User: The target is the copper chaperone CopZ from an Acidobacteriaceae bacterium.
Target sequence: MTTVDVLFHFAMAPSERSVLALASIREVYGIRRVTLDERAGTIGIEYDATRLNEPVVRQLLRRAGIEIVDAPSPEEPLEQDDPAVVQA
Starting binder sequence: SSEEEEVDEKLIEKLERALRNARNMSREEIEEKIKEILREFGFKIKYLEHFRRKRGDVFVFRAKRGRFSALYGLFLLFDGDGFAVRVIRRKQ

The two are predicted to dock like this:
Amino acid sequence: MTTVDVLFHFAMAPSERSVLALASIREVYGIRRVTLDERAGTIGIEYDATRLNEPVVRQLLRRAGIEIVDAPSPEEPLEQDDPAVVQA
Amino acid sequence: SSEEEEVDEKLIEKLERALRNARNMSREEIEEKIKEILREFGFKIKYLEHFRRKRGDVFVFRAKRGRFSALYGLFLLFDGDGFAVRVIRRKQ
């Protein structure tokens, strides 16, 4: 099992409803921990990389109403990430 | 059902009332009060988490009673010298 811990930045403080939706992400299979630090403008996600990958996690955040602003630049690609490790 | 809605409304009312003075309570005291009240109403807690917000805090918990399940956010709101508690529910 491979656990990945990623920090995402957001543009705007989440609404109360978005905070609840964000918290519910912990219920998704493969999500281990969700943290929110509004002072830093960050959301921490710890997930099982054999089940999930960063693009899927980003989609979960967007569905919760979180506007993420720290996408990797083309000059620093995520090709070192290996999201292809999948276990049934 | 209307019975589950009535229990839910009473739960929210009790939480907001019991935590009116939560400004004077530690995080741990608040969490224990939430658990105590949920237990009084026959709920089981699946999880309870705390997030710090710029102008307050939120305690998020998933609670179940029989087939009823809901996600709650108990928000501590600071507004100058004012303090308020608001509970928001999200079904399923």
The structures and the effects on binding are all computed, from a structure prediction model and its scoring of the interface; none is measured. Take the starting binder as the current lead. Leu71 sits in its strand 3. What does the mutation L71G do?

Expert: L71G is predicted to be very harmful, so the lead stays as it is. Leu71 rests against the target's Leu20 and Ser24, while Gly71 has no steady contact with the target. The binder's Phe51 picks up Val19, Leu22 and Val34, but that doesn't make up for the loss. The likely reason is that glycine has no side chain to cover this greasy spot.

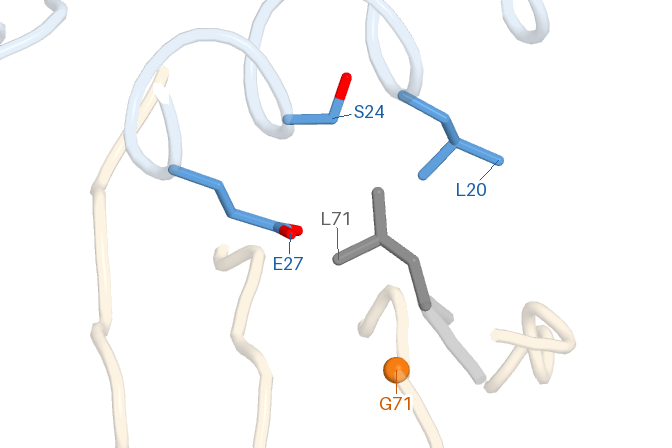
L71G in close-up, with the old side chain in gray, the new one in orange and the target's Leu20, Ser24 and Glu27 in blue. Only one of the repeated predictions is pictured each time, with dashes for its possible hydrogen bonds; the text counts only contacts that most of the models share.

User: What if the same position gets a bigger side chain instead, with L71F?

Expert: This mutant is also predicted to bind far worse than the current lead, and it is dropped. Phe71 leaves the target's Leu20 and Ser24 and touches Ala23 instead, and the binder's Ile88 loses its contact with Glu16. Phenylalanine is as greasy as leucine but bulkier, so size is probably the problem: the space seems to suit a medium-sized side chain.

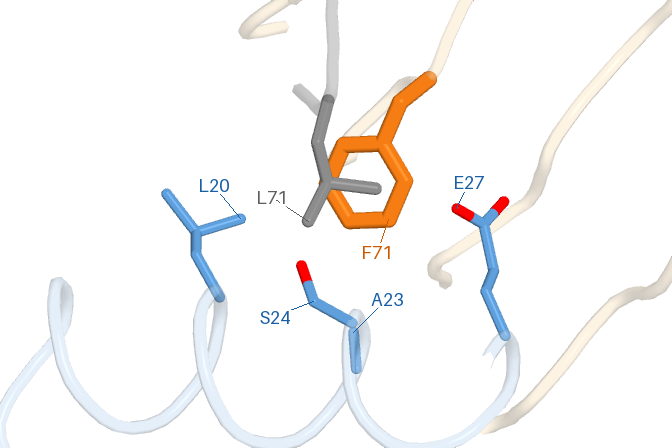
L71F in close-up, with the target's Leu20, Ala23, Ser24 and Glu27.

User: Next is Glu49, in strand 1. What happens with E49Q?

Expert: E49Q is predicted to be helpful, and it is carried forward into a new lead. Glu49 forms a salt bridge with the target's Arg26. Gln49 gives up that charge pair but hydrogen-bonds to Arg26 and also to the backbone of Val34. A neutral, polar side chain may do better here because it can serve both partners.

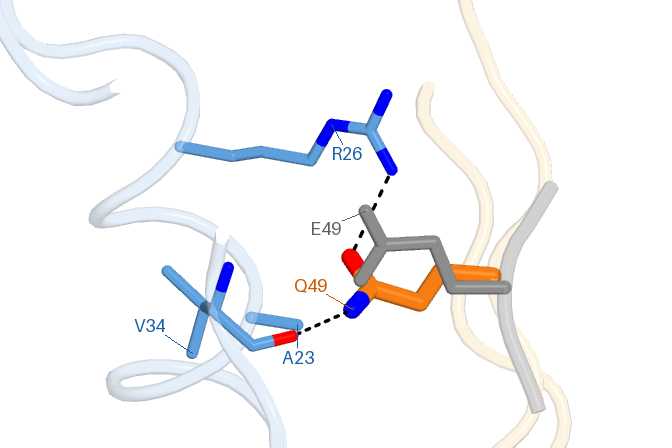
E49Q in close-up, with the target's Ala23, Arg26 and Val34.

User: With Gln49 in place, take two mutations together: F51W in strand 1 and R90L in strand 4.

Expert: The double mutant scores far below the current lead, so neither mutation is kept. Trp51 keeps all of Phe51's contacts, with Val19, Ala23, Val34, Thr35 and Leu36, and adds Leu22. At the other site, Arg90 touches the target's Ala21, whereas Leu90 moves to Leu20. Nothing in these contacts accounts for so large a drop, and the pair doesn't show which mutation is to blame.

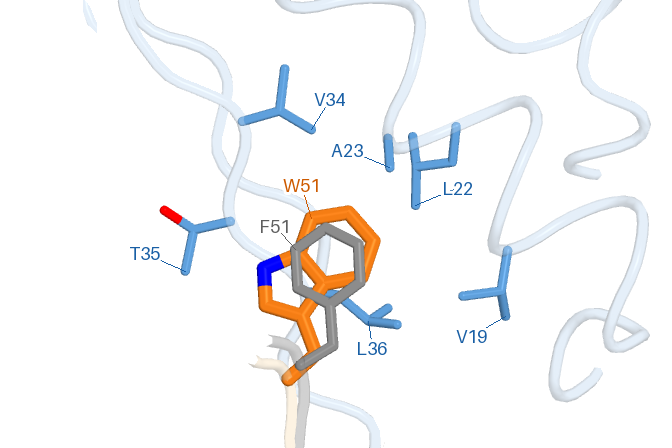
F51W in close-up, with the target's Val19, Leu22, Ala23, Val34, Thr35 and Leu36.

User: And another pair, both in strand 3: F75P with L77F?

Expert: Predicted binding is much weaker, and the lead is unchanged. Phe75 covers the target's Glu16 and Leu20, but Pro75 is only marginally near Glu16. Leu77 has just a slight contact with Glu16 to begin with, and Phe77 has no steady one. Losing the large aromatic surface at 75 is a plausible cause, though the two mutations were not separated.

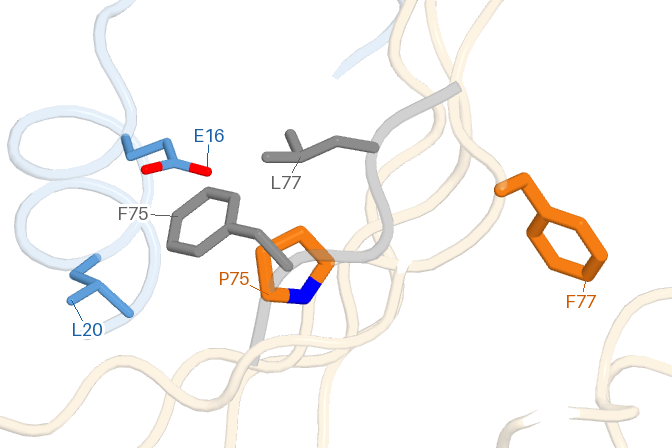
F75P and L77F in close-up, with the target's Glu16 and Leu20.

User: Tyr47 is in strand 1. How does Y47E fare?

Expert: Y47E looks harmless: the mutant scores about level with the current lead, which is kept. Tyr47 lies against the target's Arg26 and Glu27 and hydrogen-bonds to Glu27. Glu47 loses all that but forms a salt bridge with Arg26. The attraction between opposite charges may offset what the tyrosine gave. Nearby, Gln49 swaps its hydrogen bonds to Arg26 and the Val34 backbone for one to the backbone of Ala23.

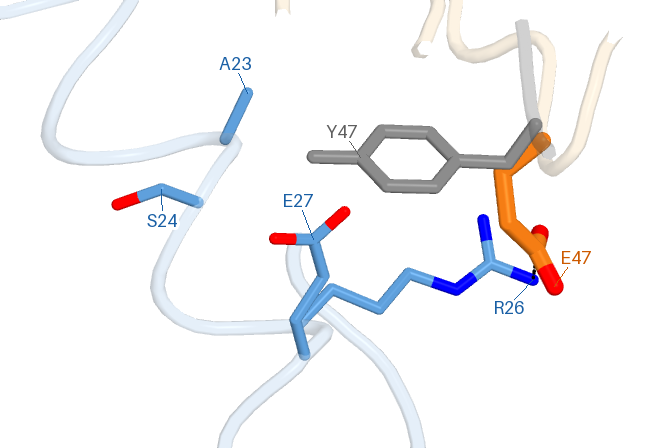
Y47E in close-up, with the target's Ala23, Ser24, Arg26 and Glu27.

User: Back to Phe51, this time alone. What does F51Y do?

Expert: It is predicted to bind worse, so Phe51 stays. Tyr51 gains a hydrogen bond to the backbone of the target's Val34, but of Phe51's packing contacts only the one with Leu36 survives; Val19, Ala23, Val34 and Thr35 are lost. The added hydroxyl is polar, which probably suits this mostly greasy patch less well than a plain aromatic ring.

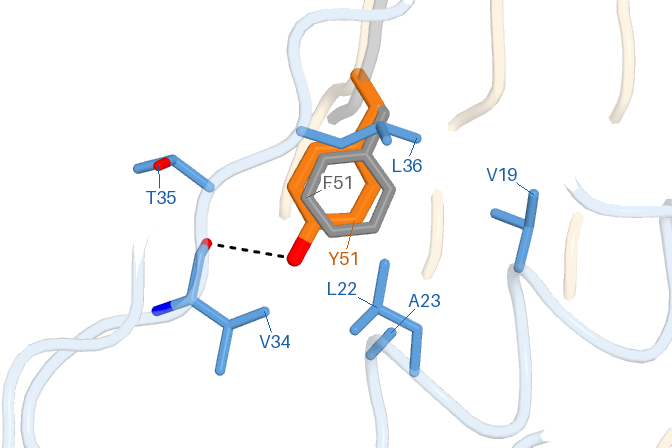
F51Y in close-up, with the target's Val19, Leu22, Ala23, Val34, Thr35 and Leu36.

User: Lys54 is in the loop after strand 1. What about K54Q?

Expert: K54Q makes next to no difference to predicted binding, and the lead keeps Lys54. The lysine's side chain lies against the target's Glu38, and its backbone hydrogen-bonds to the same residue. Gln54 keeps the backbone bond and loses only the side-chain contact. The positive charge at 54 therefore seems to add little.

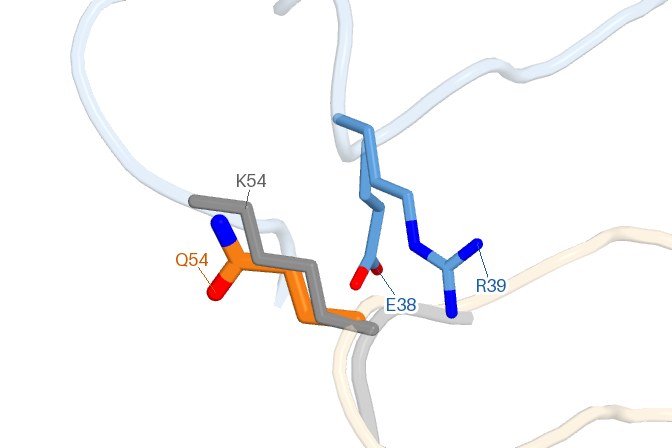
K54Q in close-up, with the target's Glu38 and Arg39.

User: Now I88M, in strand 4?

Expert: The mutant scores on a par with the current lead, so Ile88 is retained. Ile88 touches the target's Glu16, Arg17 and Leu20, and Met88 holds on to Glu16 and Leu20. Both side chains are greasy and similar in size, which probably explains why the swap is tolerated.

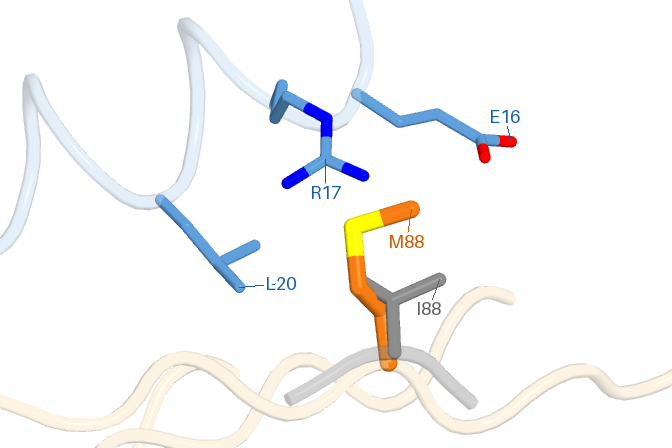
I88M in close-up, with the target's Glu16, Arg17 and Leu20.

User: Arg53 is in strand 1. What does R53A do?

Expert: R53A is predicted to be very harmful, and it is not adopted. Arg53 has a salt bridge with the target's Glu38, lies along that residue, and hydrogen-bonds to the backbone of Pro14. Ala53 retains only a trace of contact with Glu38. Alanine is small as well as uncharged, so the lost reach, the lost charge or both could be responsible.

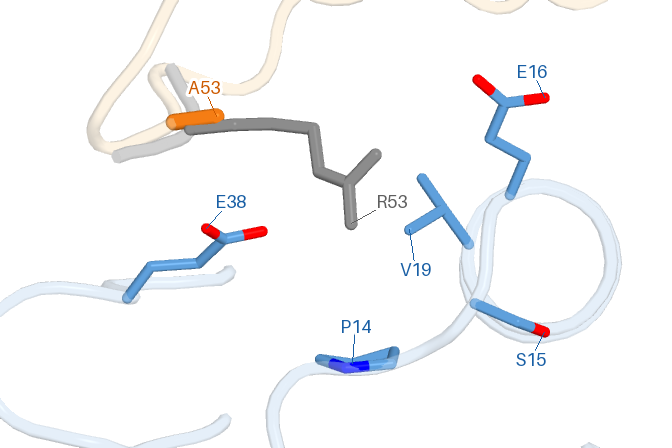
R53A in close-up, with the target's Pro14, Ser15, Glu16, Val19 and Glu38.

User: Another double: V60M in strand 2 and G73D in strand 3.

Expert: The pair is predicted to bind far worse, and the lead stands. Met60 keeps Val60's contact with the target's Ala23 but loses Leu20. Gly73 is only marginally near Leu20, and Asp73 has no steady contact. The whole binder also shifts on the target: Arg53 loses its bond to the Pro14 backbone, and the binder's Arg27 ends up near the target's Arg33, a like charge. Which mutation causes the shift can't be told.

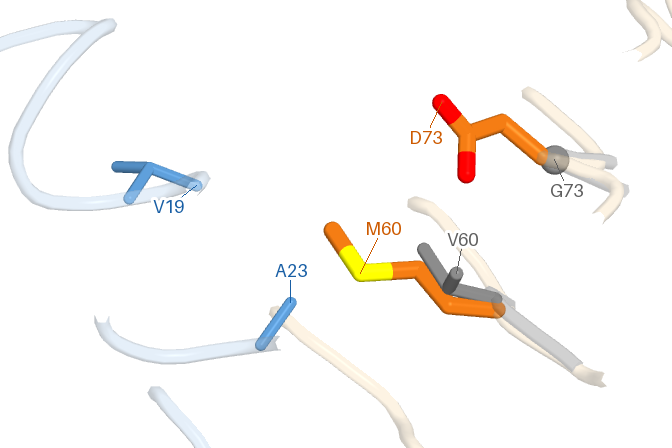
V60M and G73D in close-up, with the old binder laid onto the new pose and the target's Val19 and Ala23 drawn.

User: Arg62 is in strand 2. And R62K?

Expert: R62K comes out neutral, so Arg62 remains. Arginine has a salt bridge with the target's Glu27; Lys62 keeps it and also lies against the same residue. Either positive side chain seems able to pair with this negative one.

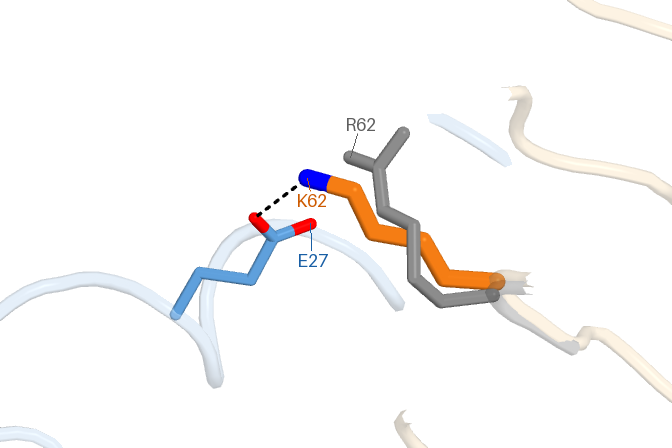
R62K in close-up, with the target's Glu27.

User: Try two strand 1 mutations at once, Q49L and R53L.

Expert: This double mutant is predicted to bind better, and both mutations go into the new lead. Gln49's hydrogen bonds to Arg26 and the Val34 backbone give way to Leu49's contact with the target's Ala23. Leu53 loses Arg53's salt bridge and its bond to Pro14, yet still covers Glu38. Next door, Arg52 gains backbone hydrogen bonds with Leu36 and Glu38. Greasy side chains may suit this strand, but the gain belongs to the pair, not to either one.

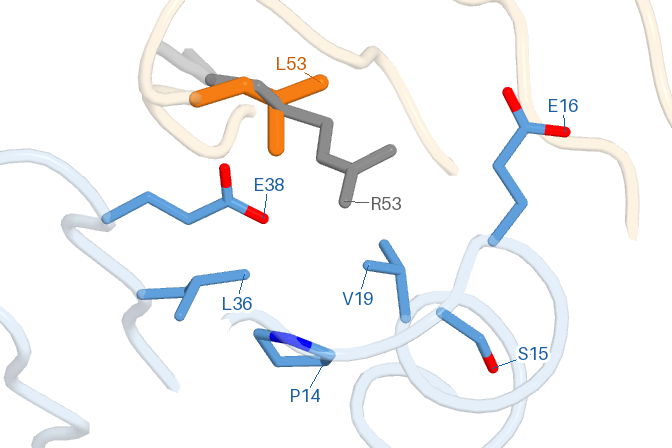
R53L in close-up, with the target's Pro14, Ser15, Glu16, Val19, Leu36 and Glu38.

User: On that new lead, what do Y47H and R62M do together?

Expert: Together they are predicted to be harmful, and the lead keeps Tyr47 and Arg62. His47 still touches the target's Arg26 and hydrogen-bonds to Glu27, but no longer lies against Glu27. Met62 does touch Glu27, without Arg62's salt bridge. The missing positive charge at 62 may matter, since lysine there was harmless, but the two mutations can't be told apart.

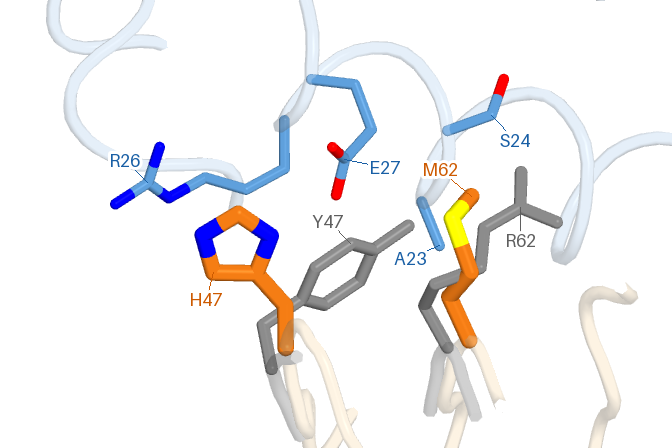
Y47H and R62M in close-up, with the target's Ala23, Ser24, Arg26 and Glu27.

User: Y47E was tried when position 49 was glutamine and 53 was arginine. What does it do now that both are leucine?

Expert: This time the mutant scores far below the current lead, and Tyr47 stays. Glu47 again forms its salt bridge with the target's Arg26 and gives up Glu27. What differs is the surroundings: Phe51 loses Ala23, and Arg52 loses its backbone hydrogen bonds with Leu36 and Glu38. The damage may come from this loosening along strand 1, so the effect of the mutation appears to depend on its neighbours.

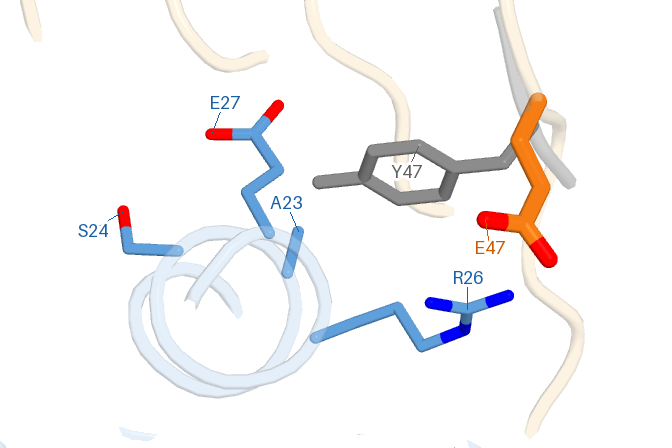
Y47E in the newer lead in close-up, with the target's Ala23, Ser24, Arg26 and Glu27.

User: What does R90V do, on its own, in strand 4?

Expert: Predicted binding is far weaker, and Arg90 is kept. Arg90 touches the target's Ala21, while Val90 shifts to Leu20. Phe75 also loses Val19, though Arg52 gains a salt bridge with Asp37. These modest changes don't really explain the size of the drop.

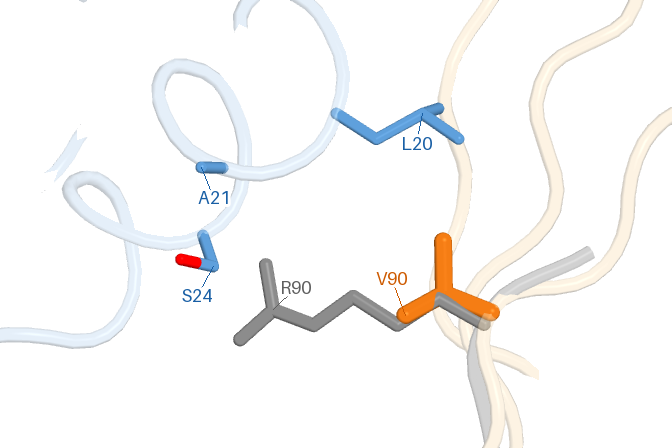
R90V in close-up, with the target's Leu20, Ala21 and Ser24.

User: Which design comes out on top, then?

Expert: The best is the one with leucine at both 49 and 53, which differs from the starting binder only by E49L and R53L and is predicted to bind better than it.
Final binder sequence: SSEEEEVDEKLIEKLERALRNARNMSREEIEEKIKEILREFGFKIKYLLHFRLKRGDVFVFRAKRGRFSALYGLFLLFDGDGFAVRVIRRKQ

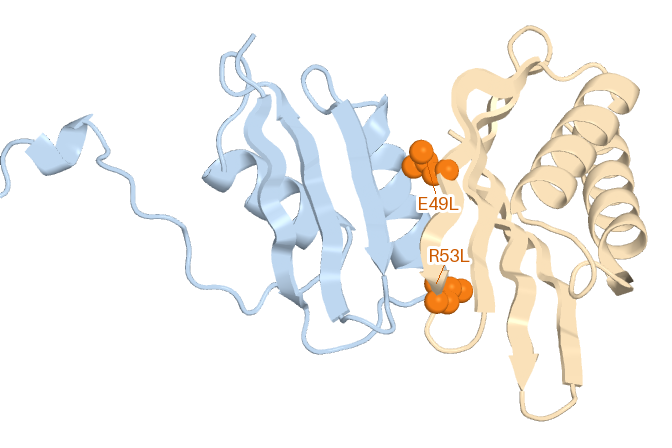
The whole final complex, with the target in pale blue, the binder in pale orange and the side chains that differ from the start as orange spheres.

User: So what does this target want from a binder?

Expert: The predictions favor a greasy centre with charges matched around it. At the centre, the target's Val19, Leu20, Ala23, Val34 and Leu36 call for well-fitted, nonpolar side chains. Position 71 wants leucine, as both glycine and phenylalanine cost a great deal. Position 51 wants phenylalanine: tyrosine is worse, and tryptophan was tried only alongside R90L. Phe75 appears important, though its one replacement came with a second mutation. Position 88 accepts isoleucine or methionine.

In strand 1, position 49 does better without a negative charge: glutamine improves on glutamate, and leucine does better still when Leu53 comes with it. Position 53 needs more than alanine, and leucine serves in that same pair. Tyr47 is the safer choice, since glutamate there was harmless in one setting and very harmful in another.

Around the edge, position 62 should stay positive to face the target's Glu27; arginine and lysine score alike. Arg86 pairs with Glu16 but was never varied. Lys54 can become glutamine at little cost. Arg90 is best kept, even though its contacts don't show why.

What to avoid is shrinking or overfilling position 71, adding polarity at 51, and assuming that a mutation harmless in one lead will be harmless in the next. Whether any of these designs really binds CopZ is still unknown.